# Mutating a minibinder against a bacterial GTP-binding protein

The target is a bacterial GTP-binding protein, or possibly one domain of it.

Target sequence: MSKYPDNIVFNYEDNEFDAYKKEYPTSTTSQKFSIDVIDKSLPHECIKHFETQIKELQQTYKKIKEEYEWTELIYKSDYRFKPDVGSIYHLYQKKDKTNFLSIIEPDSWNQNYIGSFRLLSFGKWKKV

Starting binder sequence: GKLFEFEAKDENGETVKYAFWRVQQNGRTKYWLAAYDPEDGIWMSEESQSTAARAKIHLREVMGGSADYDEFAEIIDQ

The predicted pose of the binder on its target:
């Protein structure tokens, strides 16, 4: 039984983004819009406006990165069921430092709890 | 929570520990029969069942006709 939702194809061999990859903004690329590079000759309220927009983009980028990292961590974990979209599952750490995913809530046993996650559309996981 | 534990033989004659759980997921009751993995010290997550009836069918299959089935089935229905 597949560990992935039905509508998701995951290709581990192309982790380097060879065929269809776009170069996404990194922290350095995001700095093209940083406060440090904005021309200080502009009106003060104009500068503040752009600074606010840059901060909003940075917050969005951080959210996306966190969801990606959690999603990757869950798909690397040990589980033998097909998760349902919209359902919450709980992630725990084994003694060997690998992880497993379970429907059992942390209050129901004495396992090393990491967090709880909801499976969303597109096969991504959101920490709840 | 965990409702009960028991042991049963697998197809190779090896004794396996099982635990039966009743949990809430998305406001729905789910039932989970899990086998204990002694190497990792955990109860492994497998497919849950959405009804008591399906869970009891799975339990009966695992127990292989054990006389204790009726007692456990009663606990599930409580």
């Amino acid at each position: 039984m597949s560990k992935y939702p039905d509508n998701i194809v995951f290709n581990y061999e192309d982790n380097e983004f060879d065929a269809y990859k776009k170069e996404y903004p990194t922290s350095t690329t995001s700095q093209k819009f940083s406060i440090d590079v904005i021309d200080k000759s502009l009106p003060h309220e104009c500068i503040k406006h752009f600074e606010t927009q840059i901060k909003e983009l940075q917050q969005t980028y951080k959210k996306i990165k966190e969801e990606y990292e959690w999603t990757e961590l869950i798909y690397k974990s040990d589980y033998r069921f097909k998760p349902d979209v919209g359902s919450i599952y709980h992630l725990y750490q084994k003694k060997d430092k690998t992880n497993f995913l379970s429907i059992i809530e942390p209050d129901s046993w004495n396992q090393n709890y990491i967090g709880s996650f909801r499976l969303l559309s597109f096969g991504k996981w959101k920490k709840v | 929570g965990k409702l009960f534990e028991f042991e049963a033989k697998d197809e190779n004659g090896e004794t396996v520990k099982y635990a039966f759980w009743r949990v809430q997921q998305n406001g729905r009751t789910k039932y989970w029969l899990a086998a204990y993995d002694p190497e990792d010290g955990i109860w492994m997550s497998e497919e849950s069942q959405s009804t008591a009836a399906r869970a009891k069918i799975h339990l009966r299959e695992v127990m292989g006709g054990s006389a204790d089935y009726d007692e456990f089935a009663e606990i599930i229905d409580q």

All structures and outcomes here are computed rather than measured, so real binding may differ.

## Design 1: V23L

What is the expected binding outcome of V23L, in the binder's second strand?

Prediction: Probably unchanged binding. Leucine adds a carbon and keeps the position hydrophobic, but neither version settles convincingly on the target. The starting sequence remains the baseline, the best design so far.

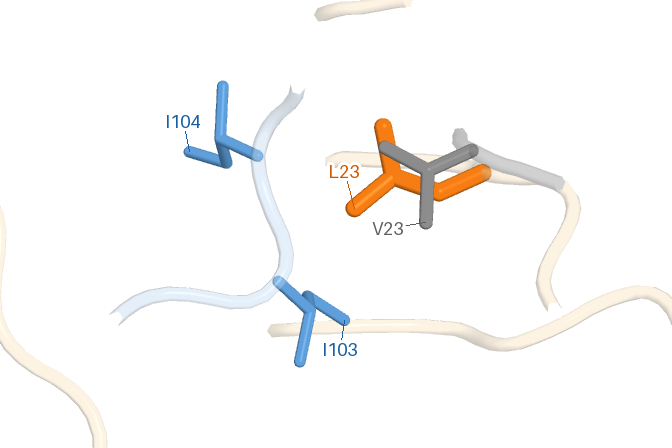
V23L near target I103 and I104, with the old side chain gray, the new one orange and target residues blue. Dashes in these pictures mark polar contacts in a single prediction; the text follows the consensus of the predictions, so the two can differ.

## Design 2: D40W

Could you help me understand how D40W, in a binder loop, affects recognition of the target?

Prediction: Recognition suffers. A small acid becomes a bulky aromatic. With the binder's placement uncertain before and after, no particular contact can be blamed.

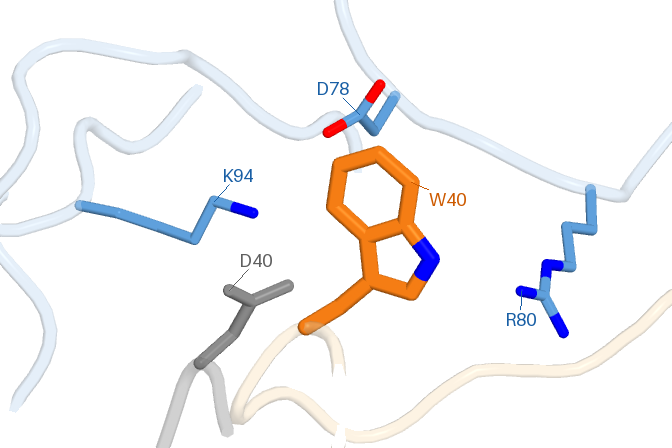
D40W with target D78, R80 and K94.

## Design 3: N26Y and M44F

How do N26Y, in a binder loop, and M44F, in its fourth strand, look for binding?

Prediction: Poor; binding deteriorates. The added rings bring no dependable docking, and since they arrive together, either or both could be responsible.

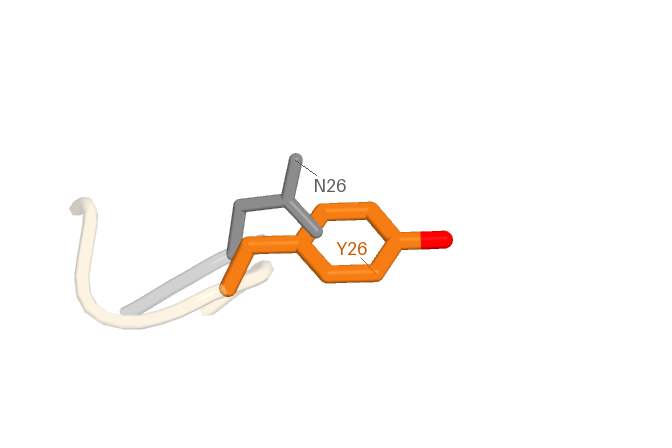
N26Y, with the old binder laid onto the new pose and no target residue close enough to draw.

## Design 4: I42L

Is complex formation favoured or disfavoured by I42L, in the binder's fourth strand?

Prediction: Disfavoured. Leucine is the same size as isoleucine but branches farther from the backbone, which generally suits strands less well. That may matter, though there are no reliable contacts to compare.

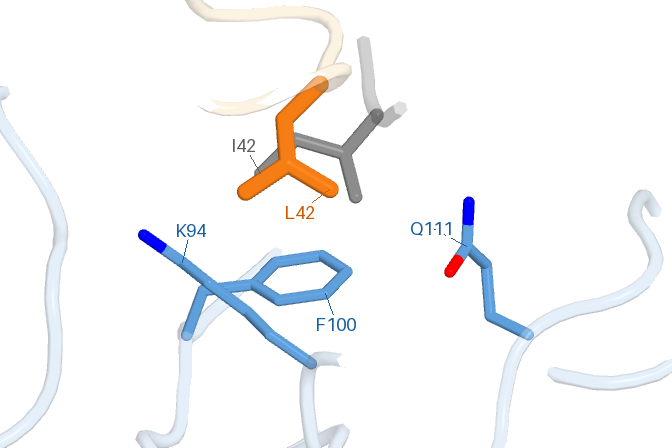
I42L with target K94, F100 and Q111.

## Design 5: D40S

Should I expect D40S to leave binding intact, or change it?

Prediction: Change it, for the worse. Both a large and a small neutral residue now fall short of aspartate in this binder loop. Its charge may be useful, but the arrangement is too uncertain to identify a partner.

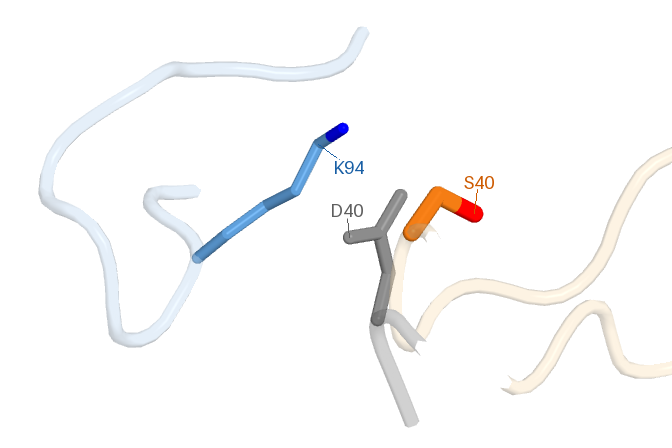
D40S with target K94.

## Design 6: Q25I

What is the expected outcome of Q25I, in the binder's second strand?

Prediction: Probably diminished binding. A flexible amide gives way to a branched hydrocarbon. Although isoleucine usually suits strands, the binder still finds no clear site.

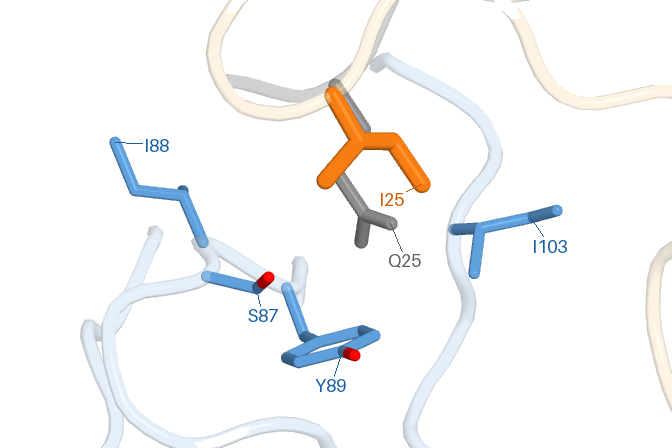
Q25I with target S87, I88, Y89 and I103.

## Design 7: Q25M

I wonder how Q25M affects recognition of the target?

Prediction: Recognition looks essentially the same. Methionine is unbranched and flexible, much like glutamine, which may be why it is tolerated. Docking stays unresolved, and the baseline keeps Q25.

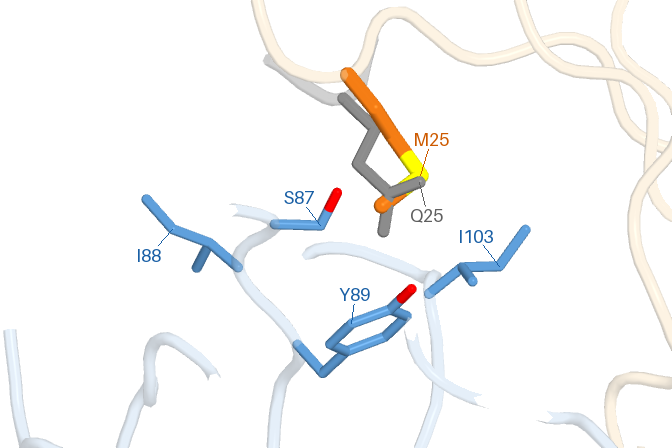
Q25M with target S87, I88, Y89 and I103.

## Design 8: E46N

How does E46N, in the binder's fourth strand, look for binding?

Prediction: Poor; binding deteriorates. The mutation removes a negative charge and shortens the side chain. Neither version has a trustworthy interface to explain the decline.

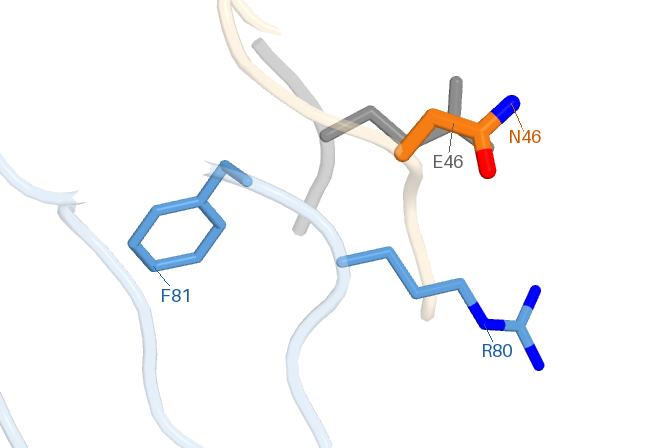
E46N with target R80 and F81.

## Design 9: I42Q

Is complex formation favoured or disfavoured by I42Q?

Prediction: Disfavoured. Glutamine makes this binder position polar, and the placement remains doubtful. Since hydrophobic leucine also loses ground, polarity is unlikely to be the whole story.

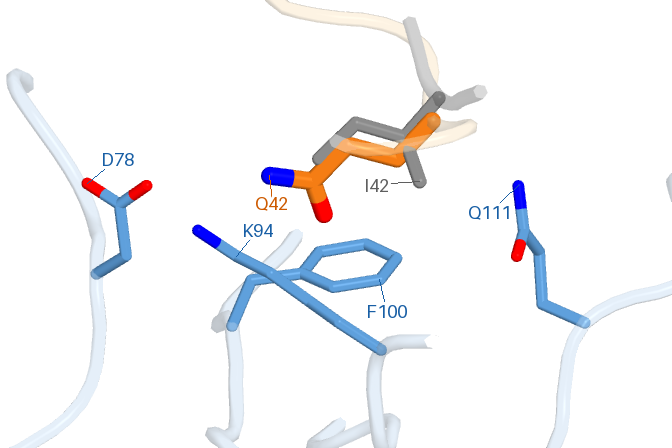
I42Q with target D78, K94, F100 and Q111.

## Design 10: Q25F

Should I expect Q25F to leave binding intact, or change it?

Prediction: Change it, for the worse. Glutamine and methionine fare better here than isoleucine and phenylalanine, suggesting a preference for slender, flexible side chains. No reliable contacts are available to confirm this, and the starting sequence is still the baseline.

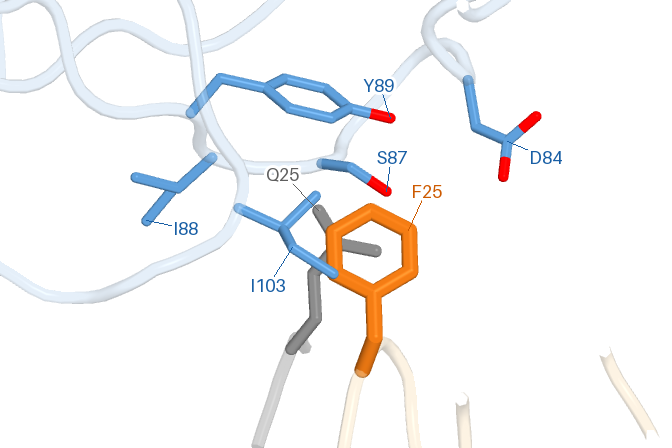
Q25F with target D84, S87, I88, Y89 and I103.

## Design 11: E46Q

What is the expected binding outcome of E46Q?

Prediction: Probably much improved binding. The binder now takes up a well-defined position, with its Q46 just grazing target loop residues R80 and F81.

Glutamine keeps glutamate's length while dropping its charge. Neutrality alone seems insufficient, because the shorter asparagine does worse than glutamate. Such light contact does not explain so large a gain, particularly as an acid might be expected to suit a nearby arginine. E46Q enters the baseline.

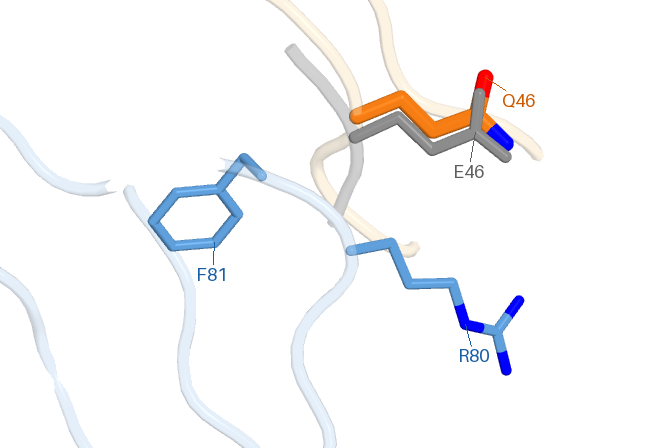
E46Q with target R80 and F81.

## Design 12: W21Y and N26Q

Could you help me understand how W21Y, in the binder's second strand, and the loop mutation N26Q together affect recognition?

Prediction: Recognition improves. Binder Y21 rests against target I103 and I104, as W21 does in the baseline, keeping an aromatic face on these hydrophobic loop residues.

Binder N26 lies against target G86. The longer Q26 contacts both G86 and S87, and hydrogen-bonds to S87 and the backbone of target V85. The extra reach plausibly helps, but neither mutation is tested alone, so neither can claim the gain. Both are carried forward.

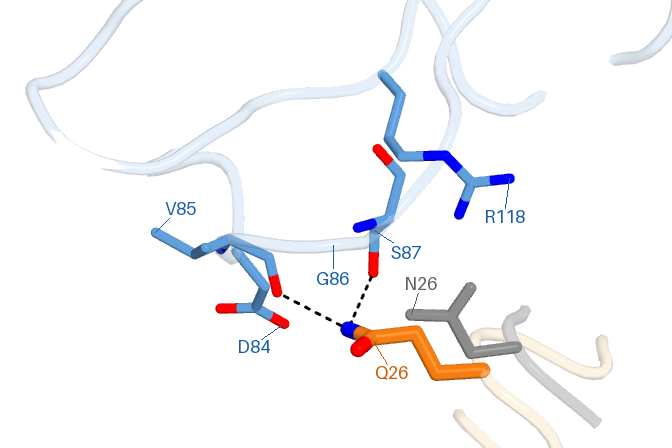
N26Q with target D84, V85, G86, S87 and R118.

## Design 13: I42L

How does I42L look for binding on this updated baseline?

Prediction: Very poor; binding deteriorates sharply. Binder I42 nestles against target strand residues K94 and F100 and loop residue W109. Leucine retains K94 and F100 but loses W109. Moving the branch point may spoil the fit or unsettle the strand, consistent with leucine's earlier showing.

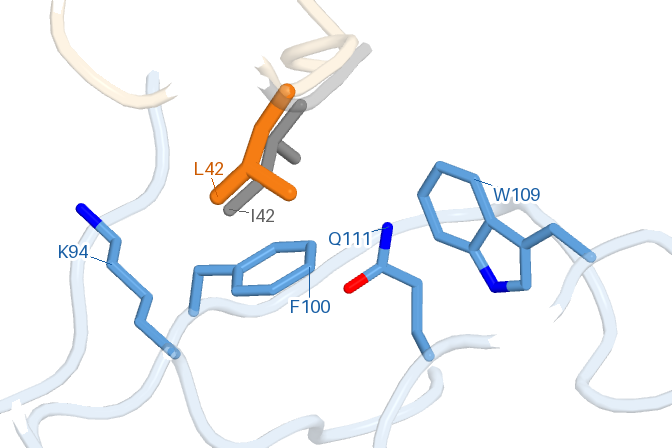
I42L with target K94, F100, W109 and Q111.

## Design 14: I42A

Is complex formation favoured or disfavoured by I42A?

Prediction: Strongly disfavoured. The binder no longer docks convincingly. Alanine's methyl group probably offers too little surface to replace isoleucine against the target's aromatic rings and the hydrocarbon stem of its K94.

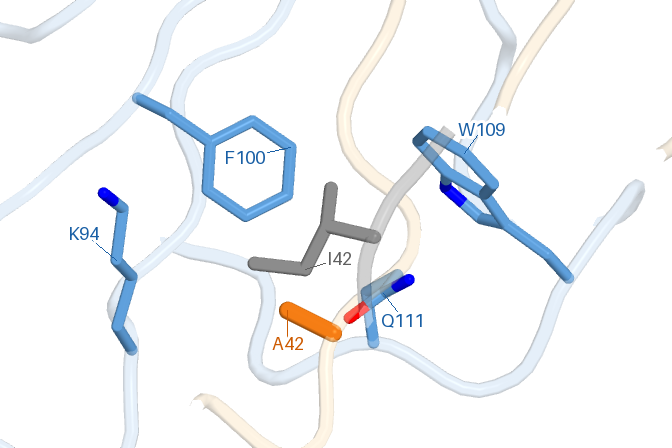
I42A with target K94, F100, W109 and Q111.

## Design 15: I42Y

Should I expect I42Y to leave binding intact, or change it?

Prediction: Change it, much for the worse. Again the defined arrangement disappears, so extra bulk is no substitute for isoleucine's contacts. With smaller, larger, polar and differently branched replacements all losing, this binder position appears to need a specific shape. The baseline keeps I42.

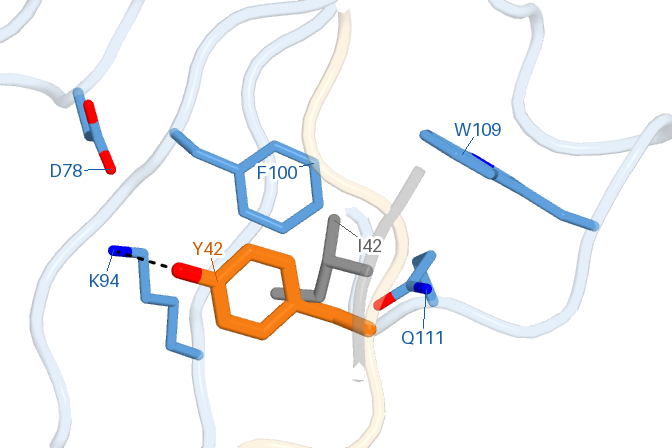
I42Y with target D78, K94, F100, W109 and Q111.

## Design 16: Q46L

What is the expected binding outcome of Q46L, in the binder's fourth strand?

Prediction: Probably improved binding. Where glutamine only brushes target R80 and F81, leucine sits firmly against R80. Arginine has a hydrocarbon stem beneath its charged tip, which may suit leucine better than the acid or either amide.

Other contacts along the strand shift too. Binder G41 gains a backbone hydrogen bond to target Q111, and binder W43 meets target W109. Meanwhile, binder I42 leaves target K94 and W109, and binder M44 leaves target F100. The gain may therefore reflect the whole rearrangement, and I42 evidently need not be the residue touching W109. Q46L joins the baseline.

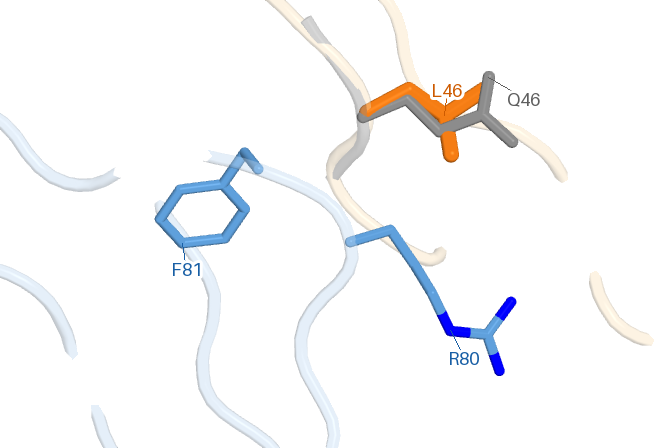
Q46L with target R80 and F81.

## Design 17: W43P

I wonder how W43P, in the same binder strand, affects recognition?

Prediction: Recognition suffers badly. Proline still touches target W109, but it lacks tryptophan's broad ring and has no backbone NH for strand pairing, so it may distort the strand.

Binder G41 loses its hydrogen bond to target Q111, and binder D40 no longer rests against target K94. Binder I42 and M44 regain target K94 and F100 respectively, and binder Q26 adds a hydrogen bond to the target's G86 backbone, yet these do not compensate. The baseline keeps W43.

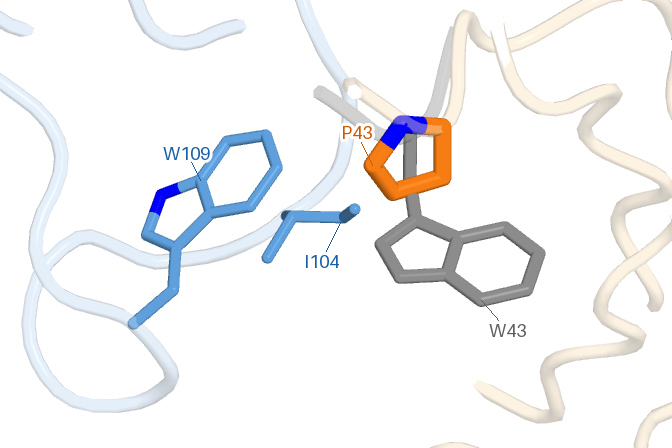
W43P with target I104 and W109.

## Design 18: Y21E

How does Y21E, in the binder's second strand, look for binding?

Prediction: Very poor; binding deteriorates sharply. Tyrosine lies against target I103 and I104, whereas glutamate scarcely reaches them. A charged group is probably a poor partner for a hydrophobic patch that accepts both tyrosine and tryptophan.

The binder also loses its Q26 hydrogen bond to the target's V85 backbone, its G41 bond to Q111 and its W43 contact with W109. The older contacts of binder I42 and M44 return without rescuing it. The baseline keeps Y21.

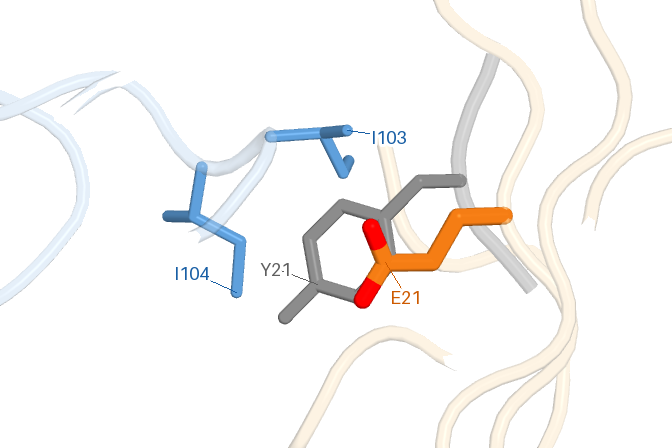
Y21E with target I103 and I104.

## The resulting binder

The best overall is design 16, which carries W21Y, N26Q and E46L relative to the start. It is predicted to bind far better than the starting sequence, through a confidently modelled interface.

Final binder sequence: GKLFEFEAKDENGETVKYAFYRVQQQGRTKYWLAAYDPEDGIWMSLESQSTAARAKIHLREVMGGSADYDEFAEIIDQ

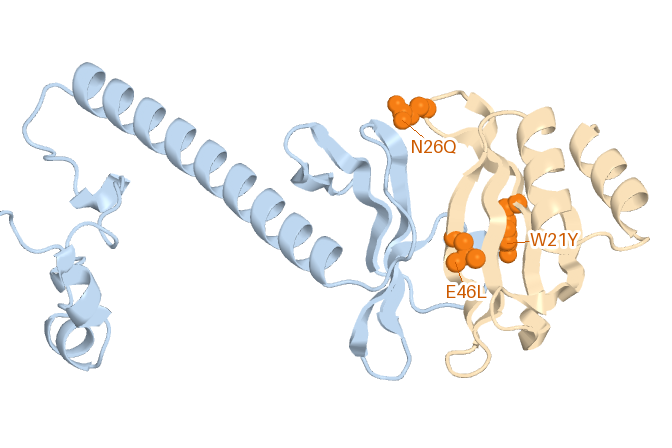
The whole final complex, with the target pale blue, the binder pale orange and side chains that differ from the start as orange spheres.

## What this target wants

The predictions favour hydrophobic cover for the target's nonpolar surfaces. On the binder, that means an aromatic at 21 against target I103 and I104, isoleucine at 42 against F100, tryptophan at 43 against W109, and leucine at 46 against R80. Binder W32 also contacts target F81, Y89 and I103, and binder M44 meets D78 and R80, though neither is tested alone.

Polar contacts complete the modelled interface. Binder Q26 hydrogen-bonds to target S87 and the V85 backbone, the backbone of binder G41 to target Q111, and binder S45 to target S102 and the I103 backbone while also touching F81. Binder K30 forms a salt bridge with target D84, and binder D40 with target K94, which may explain the earlier preference for aspartate at 40.

On the binder, the predictions argue against glutamate at 21, isoleucine or phenylalanine at 25, losing the acid at 40, replacing I42, proline at 43, and glutamate or asparagine at 46. Several of these preferences, notably those at 25 and 40, emerge before the binder has a defined position and deserve extra caution.